# A helical minibinder against a HAD family hydrolase

A phenylalanine on a surface helix marked this site, with aliphatic side chains, a histidine-bearing strand and an acidic loop nearby. The target was a HAD family hydrolase from the Bacteroidota/Chlorobiota group, and the binder was an 89-residue protein that faced it with its second and third helices.

Target sequence: MIEFEVPGLRKFQLKNLVLDYNGTIAFDGELIPGVEKLLSELSKQLKIYIVTADTFNKVKDFQNLIEAEVHILPPEDQIKLKADFVEILGQDSTVVIGNGANDSKMLKVSALGIAVIGKEGASSKTLQNADIVCNSIEDALNLLLNPKLIIATLRQ

Starting binder: NEVLDEFRSKAESIDDDADAIKDLYLDFLNAYSDFIQALEDDEDDDDDEDAPPEKKEANGDFRQLVSEIAKKFRKFKRRQKKKKKKKKQ

Folding the sequences together gives this model.
């Protein structure tokens, strides 16, 4: 669990990390360099979930390198299905990182929503729903490993 | 199919336990992911544009069951909110 308090906002008790795969932790089907190490460190404190509608074969090939649960979702209503996943998982204890339009509600319902622009860009709807916007997935994951940065960004 | 009927039966028997609802939902997603992956592995060399009937049916049944589990969870959360309000008052 990652625990911290943001003055003027709330106390965070984060237990779960939910990630989209393509456009967030992967580019062109390949895991972005450095992400594996950061996720390995975060798995000591957070339960990691990867949700995808996309090519499962590449995600499964690296699953042994990262302690994470991978879930394939049906191709229709991804926006709703991702949000339902976060709500059922425990929205008040879940941090979400995403970039695509189908992540927009998932970020909104989470305790902490982080949008990543990256090489593929990010949906404007997802940026609007995020609590924090990062230029890269590495920066987003490092925020979770160093919560003082989150406090500095979100304090009111 | 047999897996979906088992999950429906378990979902109908669970009330007032958010952790049991979560665990059932995650177990269901794992079973669904394994099922869909097995079908896709068997059909990698198939250029058919139409999904097989069993895959299409599973996708529809999956969404229906996910919706049912989500509804139970939202009802549970609403009851827990009401309990917290009464204790504070």
């Amino acid at each position: 669990m990652i625990e911290f308090e943001v003055p003027g906002l709330r106390k965070f008790q984060l237990k779960n990390l939910v990630l989209d795969y393509n456009g967030t932790i992967a580019f062109d089907g390949e895991l972005i360099p450095g992400v594996e190490k950061l996720l390995s460190e975060l798995s000591k404190q957070l339960k990691i979930y990867i949700v995808t509608a996309d090519t499962f074969n590449k995600v499964k090939d690296f699953q042994n390198l990262i302690e994470a649960e991978v879930h394939i979702l049906p191709p229709e209503d991804q926006i709703k299905l991702k949000a339902d996943f976060v709500e059922i998982l425990g929205q008040d204890s879940t941090v979400v990182i995403g970039n695509g339009a189908n992540d927009s509600k998932m970020l909104k319902v989470s305790a902490l929503g982080i949008a990543v622009i990256g090489k593929e860009g990010a949906s404007s709807k997802t940026l609007q729903n995020a609590d924090i916007v990062c230029n890269s997935i590495e920066d987003a994951l490092n925020l979770l490993l160093n919560p003082k940065l989150i406090i500095a960004t979100l304090r009111q | 199919n047999e897996v979906l009927d088992e999950f429906r039966s378990k979902a109908e028997s669970i009330d007032d336990d958010a952790d049991a609802i979560k665990d059932l939902y995650l177990d269901f997603l794992n079973a669904y992911s394994d099922f869909i992956q097995a079908l896709e592995d068997d059909e990698d060399d198939d250029d058919d544009e139409d999904a097989p009937p069993e895959k299409k049916e599973a996708n529809g049944d999956f969404r229906q069951l996910v919706s049912e589990i989500a509804k139970k969870f939202r009802k549970f959360k609403r009851r827990q909110k009401k309990k917290k309000k009464k204790k504070k008052q």

All structures and changes in binding described here were predicted, and none was measured. Each candidate was made from, and compared with, the best design so far, called the reference.

## Helix 2 along the target's strand and helix

The first candidate swapped asparagine 30 to arginine and serine 33 to lysine, and the modelled interface improved. Position 30 traded a hydrogen bond to target His71 for a salt bridge with Glu69. Ser33 had bonded to the backbone of target Ile72, whereas the longer lysine reached Gln63 and the Val70 backbone while lying against Phe56 and Ile72. Neither swap could be credited alone, and both entered the reference.

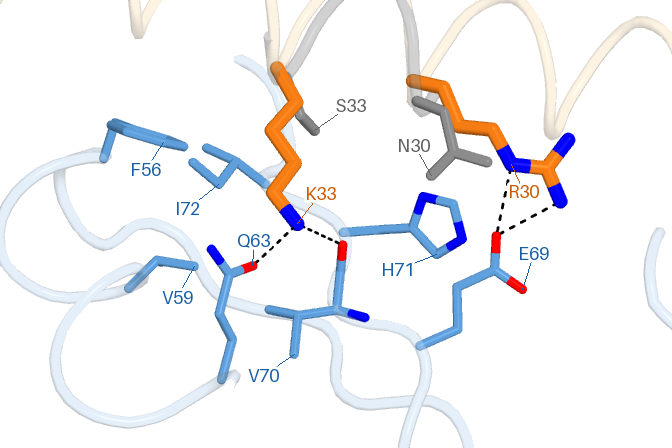
Asparagine 30 to arginine and serine 33 to lysine near target Phe56, Gln63, Glu69 and His71, with old side chains gray, new ones orange and target residues blue. In every panel, a dashed line is a polar contact in that particular model; some don't hold up in repeat predictions, and the text doesn't count them.

Tyrosine 25 to valine was predicted to destabilize the complex greatly. The ring had covered target Phe85 and Ile88, but valine reached only Ile88, probably leaving this hydrophobic patch poorly filled.

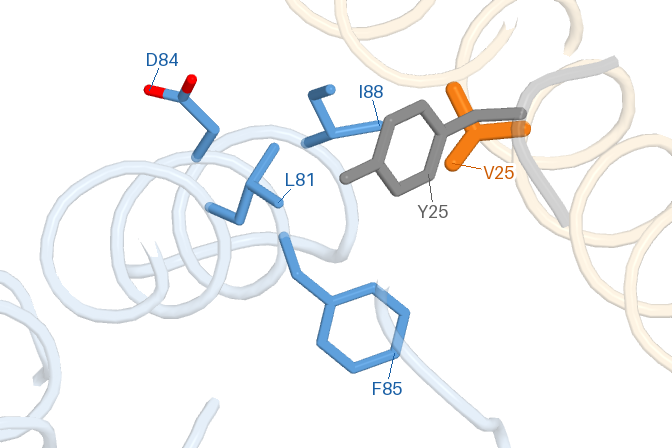
Tyrosine 25 to valine, beside target Phe85 and Ile88.

## Helix 3 across the target's loop and helix

With arginine 63 swapped to threonine, the candidate underperformed in silico. Arginine had rested on target Pro74 and formed salt bridges with Glu76 and Asp77. Threonine merely touched Glu76, suggesting that this acidic loop favored a long, positive side chain.

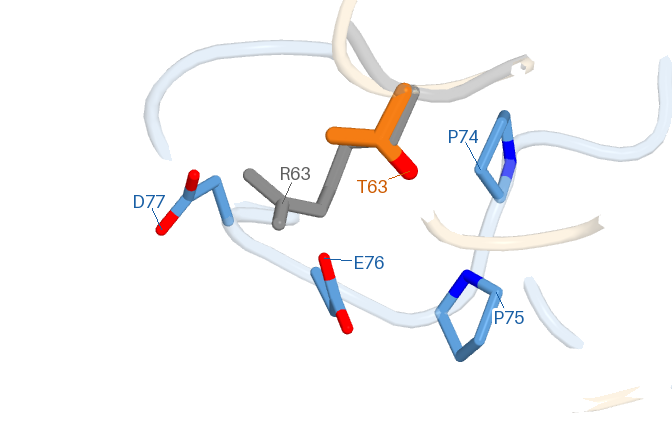
Arginine 63 to threonine, facing target Pro74, Glu76 and Asp77.

Combining phenylalanine 62 to isoleucine with phenylalanine 73 to tyrosine made the modelled interface deteriorate sharply. Position 62 only grazed target Pro74 in either form. Tyr73 kept the packing against target Glu87 and Ile88 and added a hydrogen bond to the Glu87 backbone. These contacts did not explain so large a loss.

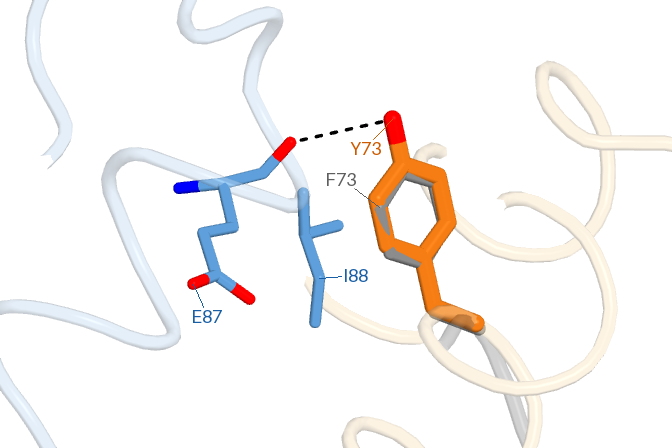
Phenylalanine 73 to tyrosine, beside target Glu87 and Ile88.

Phenylalanine 62 to arginine left predicted binding about the same and was not kept. A marginal contact with target Pro74 gave way to no lasting contact. This tolerance cast suspicion on Tyr73 in the previous candidate, although isoleucine was never tested alone.

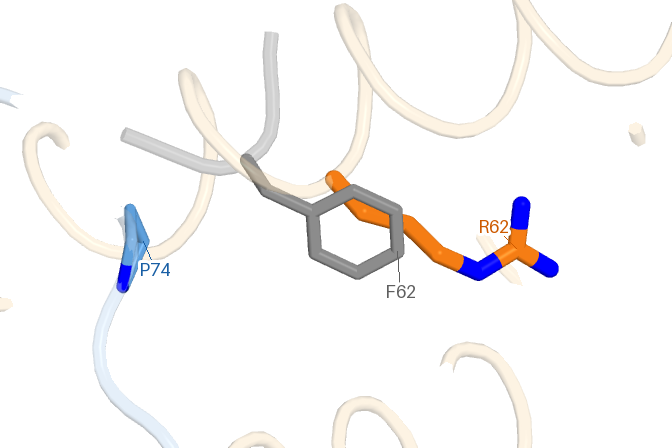
Phenylalanine 62 to arginine, near target Pro74.

A candidate with asparagine 59 to threonine and phenylalanine 73 to leucine was predicted to bind more weakly. Position 59 let go of target Pro75, and position 73 kept target Ile88 but lost Glu87. Either loss of packing could have been responsible.

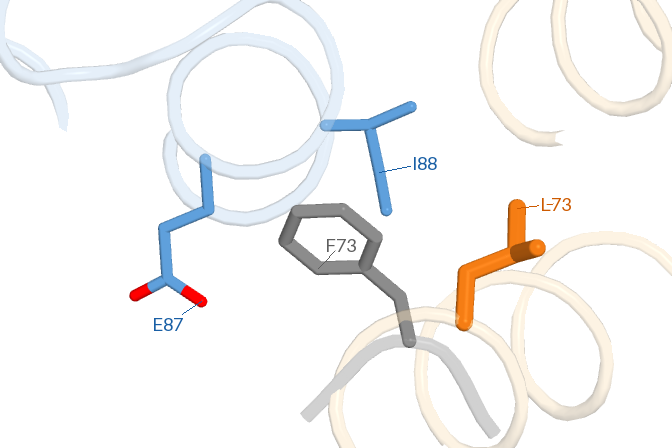
Phenylalanine 73 to leucine, beside target Glu87 and Ile88.

## The hydrophobic patch and its polar borders

Tyrosine 25 to tryptophan together with lysine 33 to glutamate made the design far less likely to bind, by the model. The binder could not be placed reliably, so its new contacts were unknown. The larger ring may have crowded target Phe85 and Ile88, and glutamate could not have replaced lysine as a hydrogen-bond donor to the target's Val70 backbone.

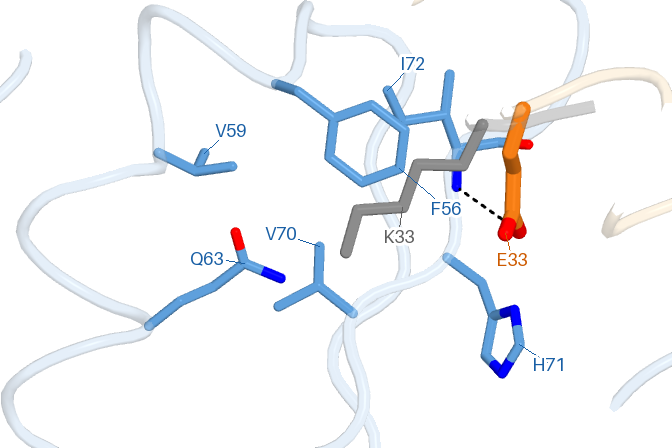
Lysine 33 to glutamate, near target Phe56, Gln63 and Val70.

Arginine 30 to lysine made little difference in silico, and arginine stayed. The salt bridge with target Glu69 disappeared and lysine only brushed His71, which suggested that the bridge contributed little.

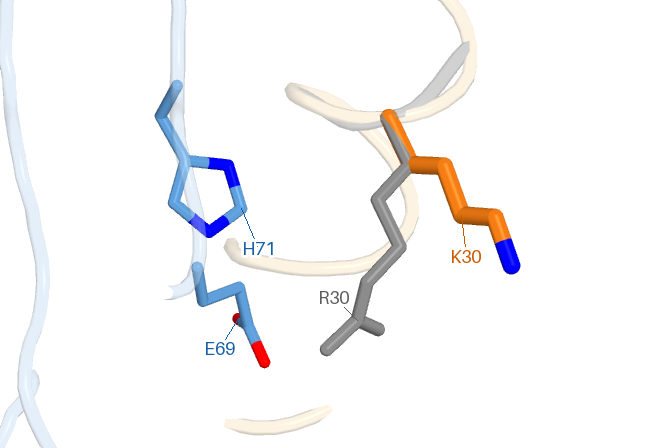
Arginine 30 to lysine, near target Glu69 and His71.

Swapping tyrosine 25 to glutamate and valine 66 to threonine was predicted to destabilize the complex severely. Tyrosine had lain against target Phe85 and Ile88, and valine against target Pro74 and Leu81. No trustworthy arrangement emerged afterward, plausibly because charged or polar groups are costly to bury against nonpolar surfaces.

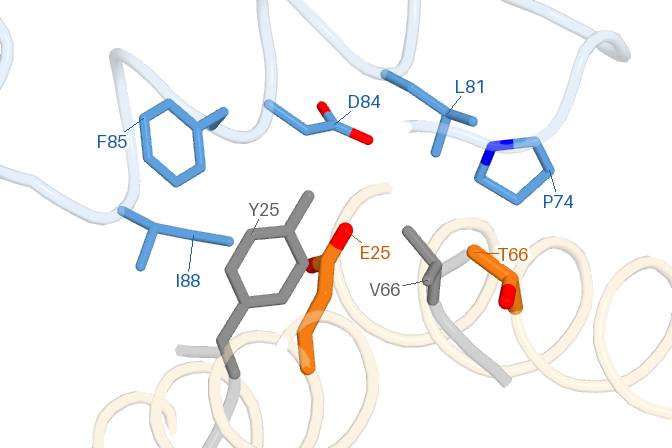
Tyrosine 25 to glutamate and valine 66 to threonine, with target Pro74, Leu81, Phe85 and Ile88.

The candidate carrying leucine 26 to phenylalanine and serine 67 to arginine outperformed the reference in silico. Leucine had touched target Tyr49 and Phe85, while the new ring spanned His71, Phe85 and Leu89. On helix 3, position 67 exchanged a hydrogen bond to target Lys80 for a salt bridge with Asp77 and packing against Leu81. The gains apparently outweighed any repulsion from that nearby lysine, and both swaps were carried forward.

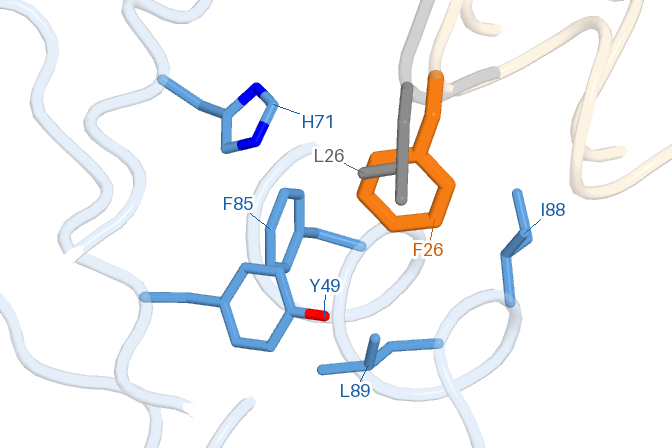
Leucine 26 to phenylalanine, among target Tyr49, His71, Phe85 and Leu89.

After lysine 22 to glutamine and tyrosine 25 to phenylalanine, the modelled interface deteriorated. Position 22 gained a hydrogen bond to the backbone of target Ile88 but stopped packing against Leu89. Phe25 still covered target Phe85 and Ile88. The cost may have come from losing lysine's reach or charge, tyrosine's hydroxyl, or both.

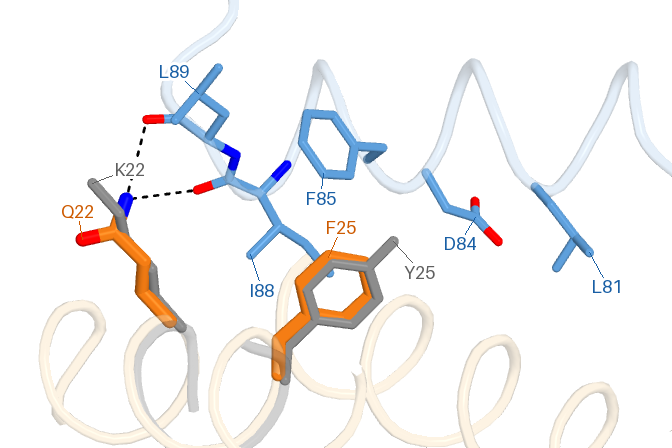
Lysine 22 to glutamine and tyrosine 25 to phenylalanine, beside target Phe85, Ile88 and Leu89.

## The later turns of helix 3 and the start of helix 1

With phenylalanine 76 swapped to leucine, the binder was predicted to bind far more tightly and became the reference. Neither side chain made lasting contact with the target, and binder Arg30 lost its salt bridge to target Glu69, so the contacts did not explain the gain. Better packing between the binder's own helices was one possibility.

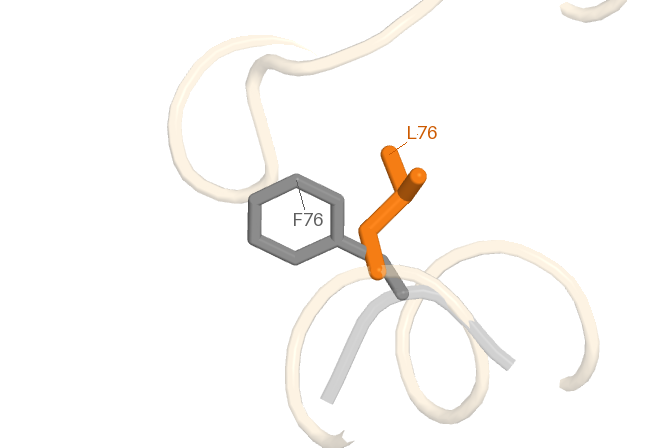
Phenylalanine 76 to leucine, with no target residue close enough to be drawn.

Alanine 70 to isoleucine underperformed by a wide margin in silico. Alanine had sat against target Asp84, and isoleucine also reached Glu87 and Ile88. Elsewhere, contacts shifted, with binder Leu29, Asn59 and Arg63 losing target Leu73, Pro75 and Pro74, respectively. The branched side chain probably acted as a wedge where the helices came close.

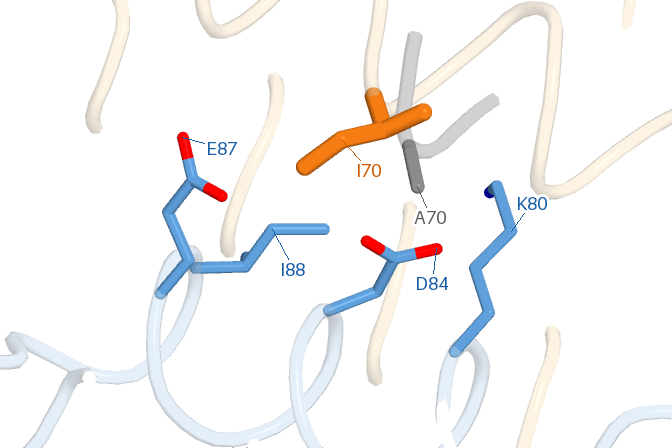
Alanine 70 to isoleucine, facing target Asp84, Glu87 and Ile88.

Glutamate 2 to proline left the modelled interface essentially unchanged and was not adopted. Neither residue engaged the target, and a helix's first turn often tolerates proline.

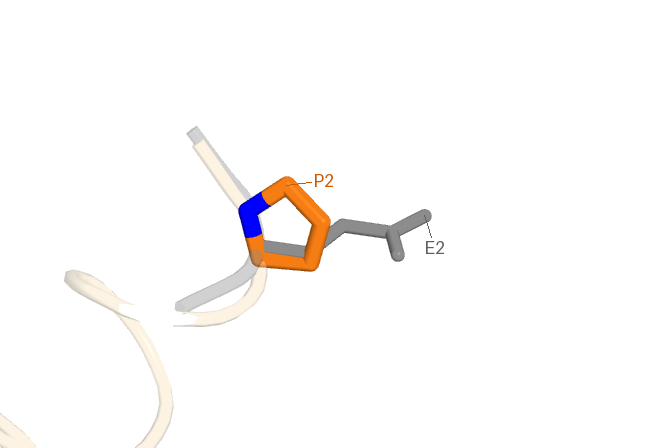
Glutamate 2 to proline, with no target residue near enough to be shown.

Swapping arginine 74 to lysine and arginine 79 to lysine was roughly neutral for predicted binding, so the reference stood. Lys74 preserved the salt bridges with target Asp84 and Glu87, although it lay near the target's positive Lys80. Position 79 had no persistent target partner in either form.

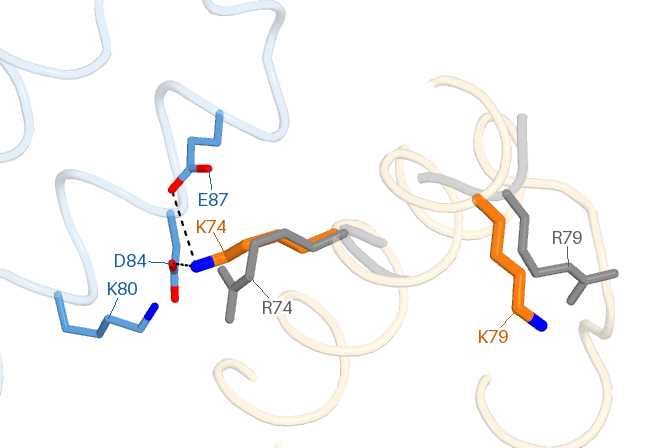
Arginine 74 to lysine and arginine 79 to lysine, with target Lys80, Asp84 and Glu87.

## The whole interface

The best design carried Phe26, Arg30, Lys33, Arg67 and Leu76 in place of the original residues. It was predicted to bind far more tightly than the starting binder, and its interface was modelled with confidence.

Final binder: NEVLDEFRSKAESIDDDADAIKDLYFDFLRAYKDFIQALEDDEDDDDDEDAPPEKKEANGDFRQLVREIAKKFRKLKRRQKKKKKKKKQ

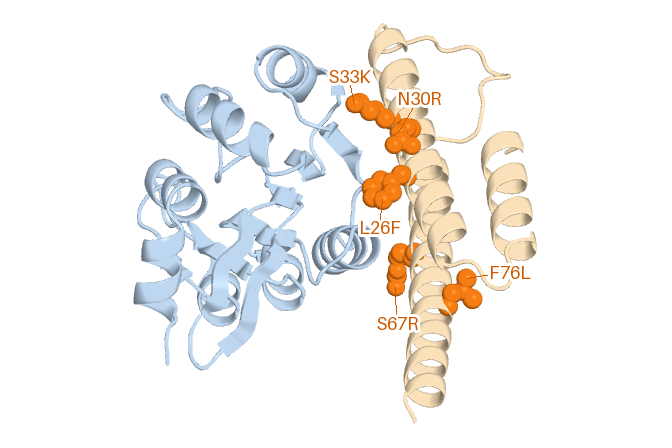
The final complex, with the target pale blue, the binder pale orange and the side chains that differ from the start as orange spheres.

The predictions favored aromatic cover for the target's hydrophobic patch at Phe85, Ile88 and Leu89. Binder Tyr25, Phe26 and Phe73 supplied it, joined by Leu29 and the long chain of Lys22. Farther along helix 2, Tyr32 lay on the target's strand, Lys33 donated a hydrogen bond to its backbone, and Glu40 bonded to target Phe56 and Asn57.

On helix 3, the model favored long, positive side chains: arginines at 63 and 67 for the target's acidic loop, and arginine or lysine at 74 for target Asp84 and Glu87. It also preferred a small residue at binder position 70 and, away from direct contact, leucine over phenylalanine at 76.

By these predictions, the clearest binder changes to avoid were shrinking Tyr25, replacing Arg63 with a short neutral residue and adding bulk at position 70. Other replacements of Tyr25, glutamate at 33 and replacements of Phe73 also looked unfavorable, though each was tested only alongside another swap.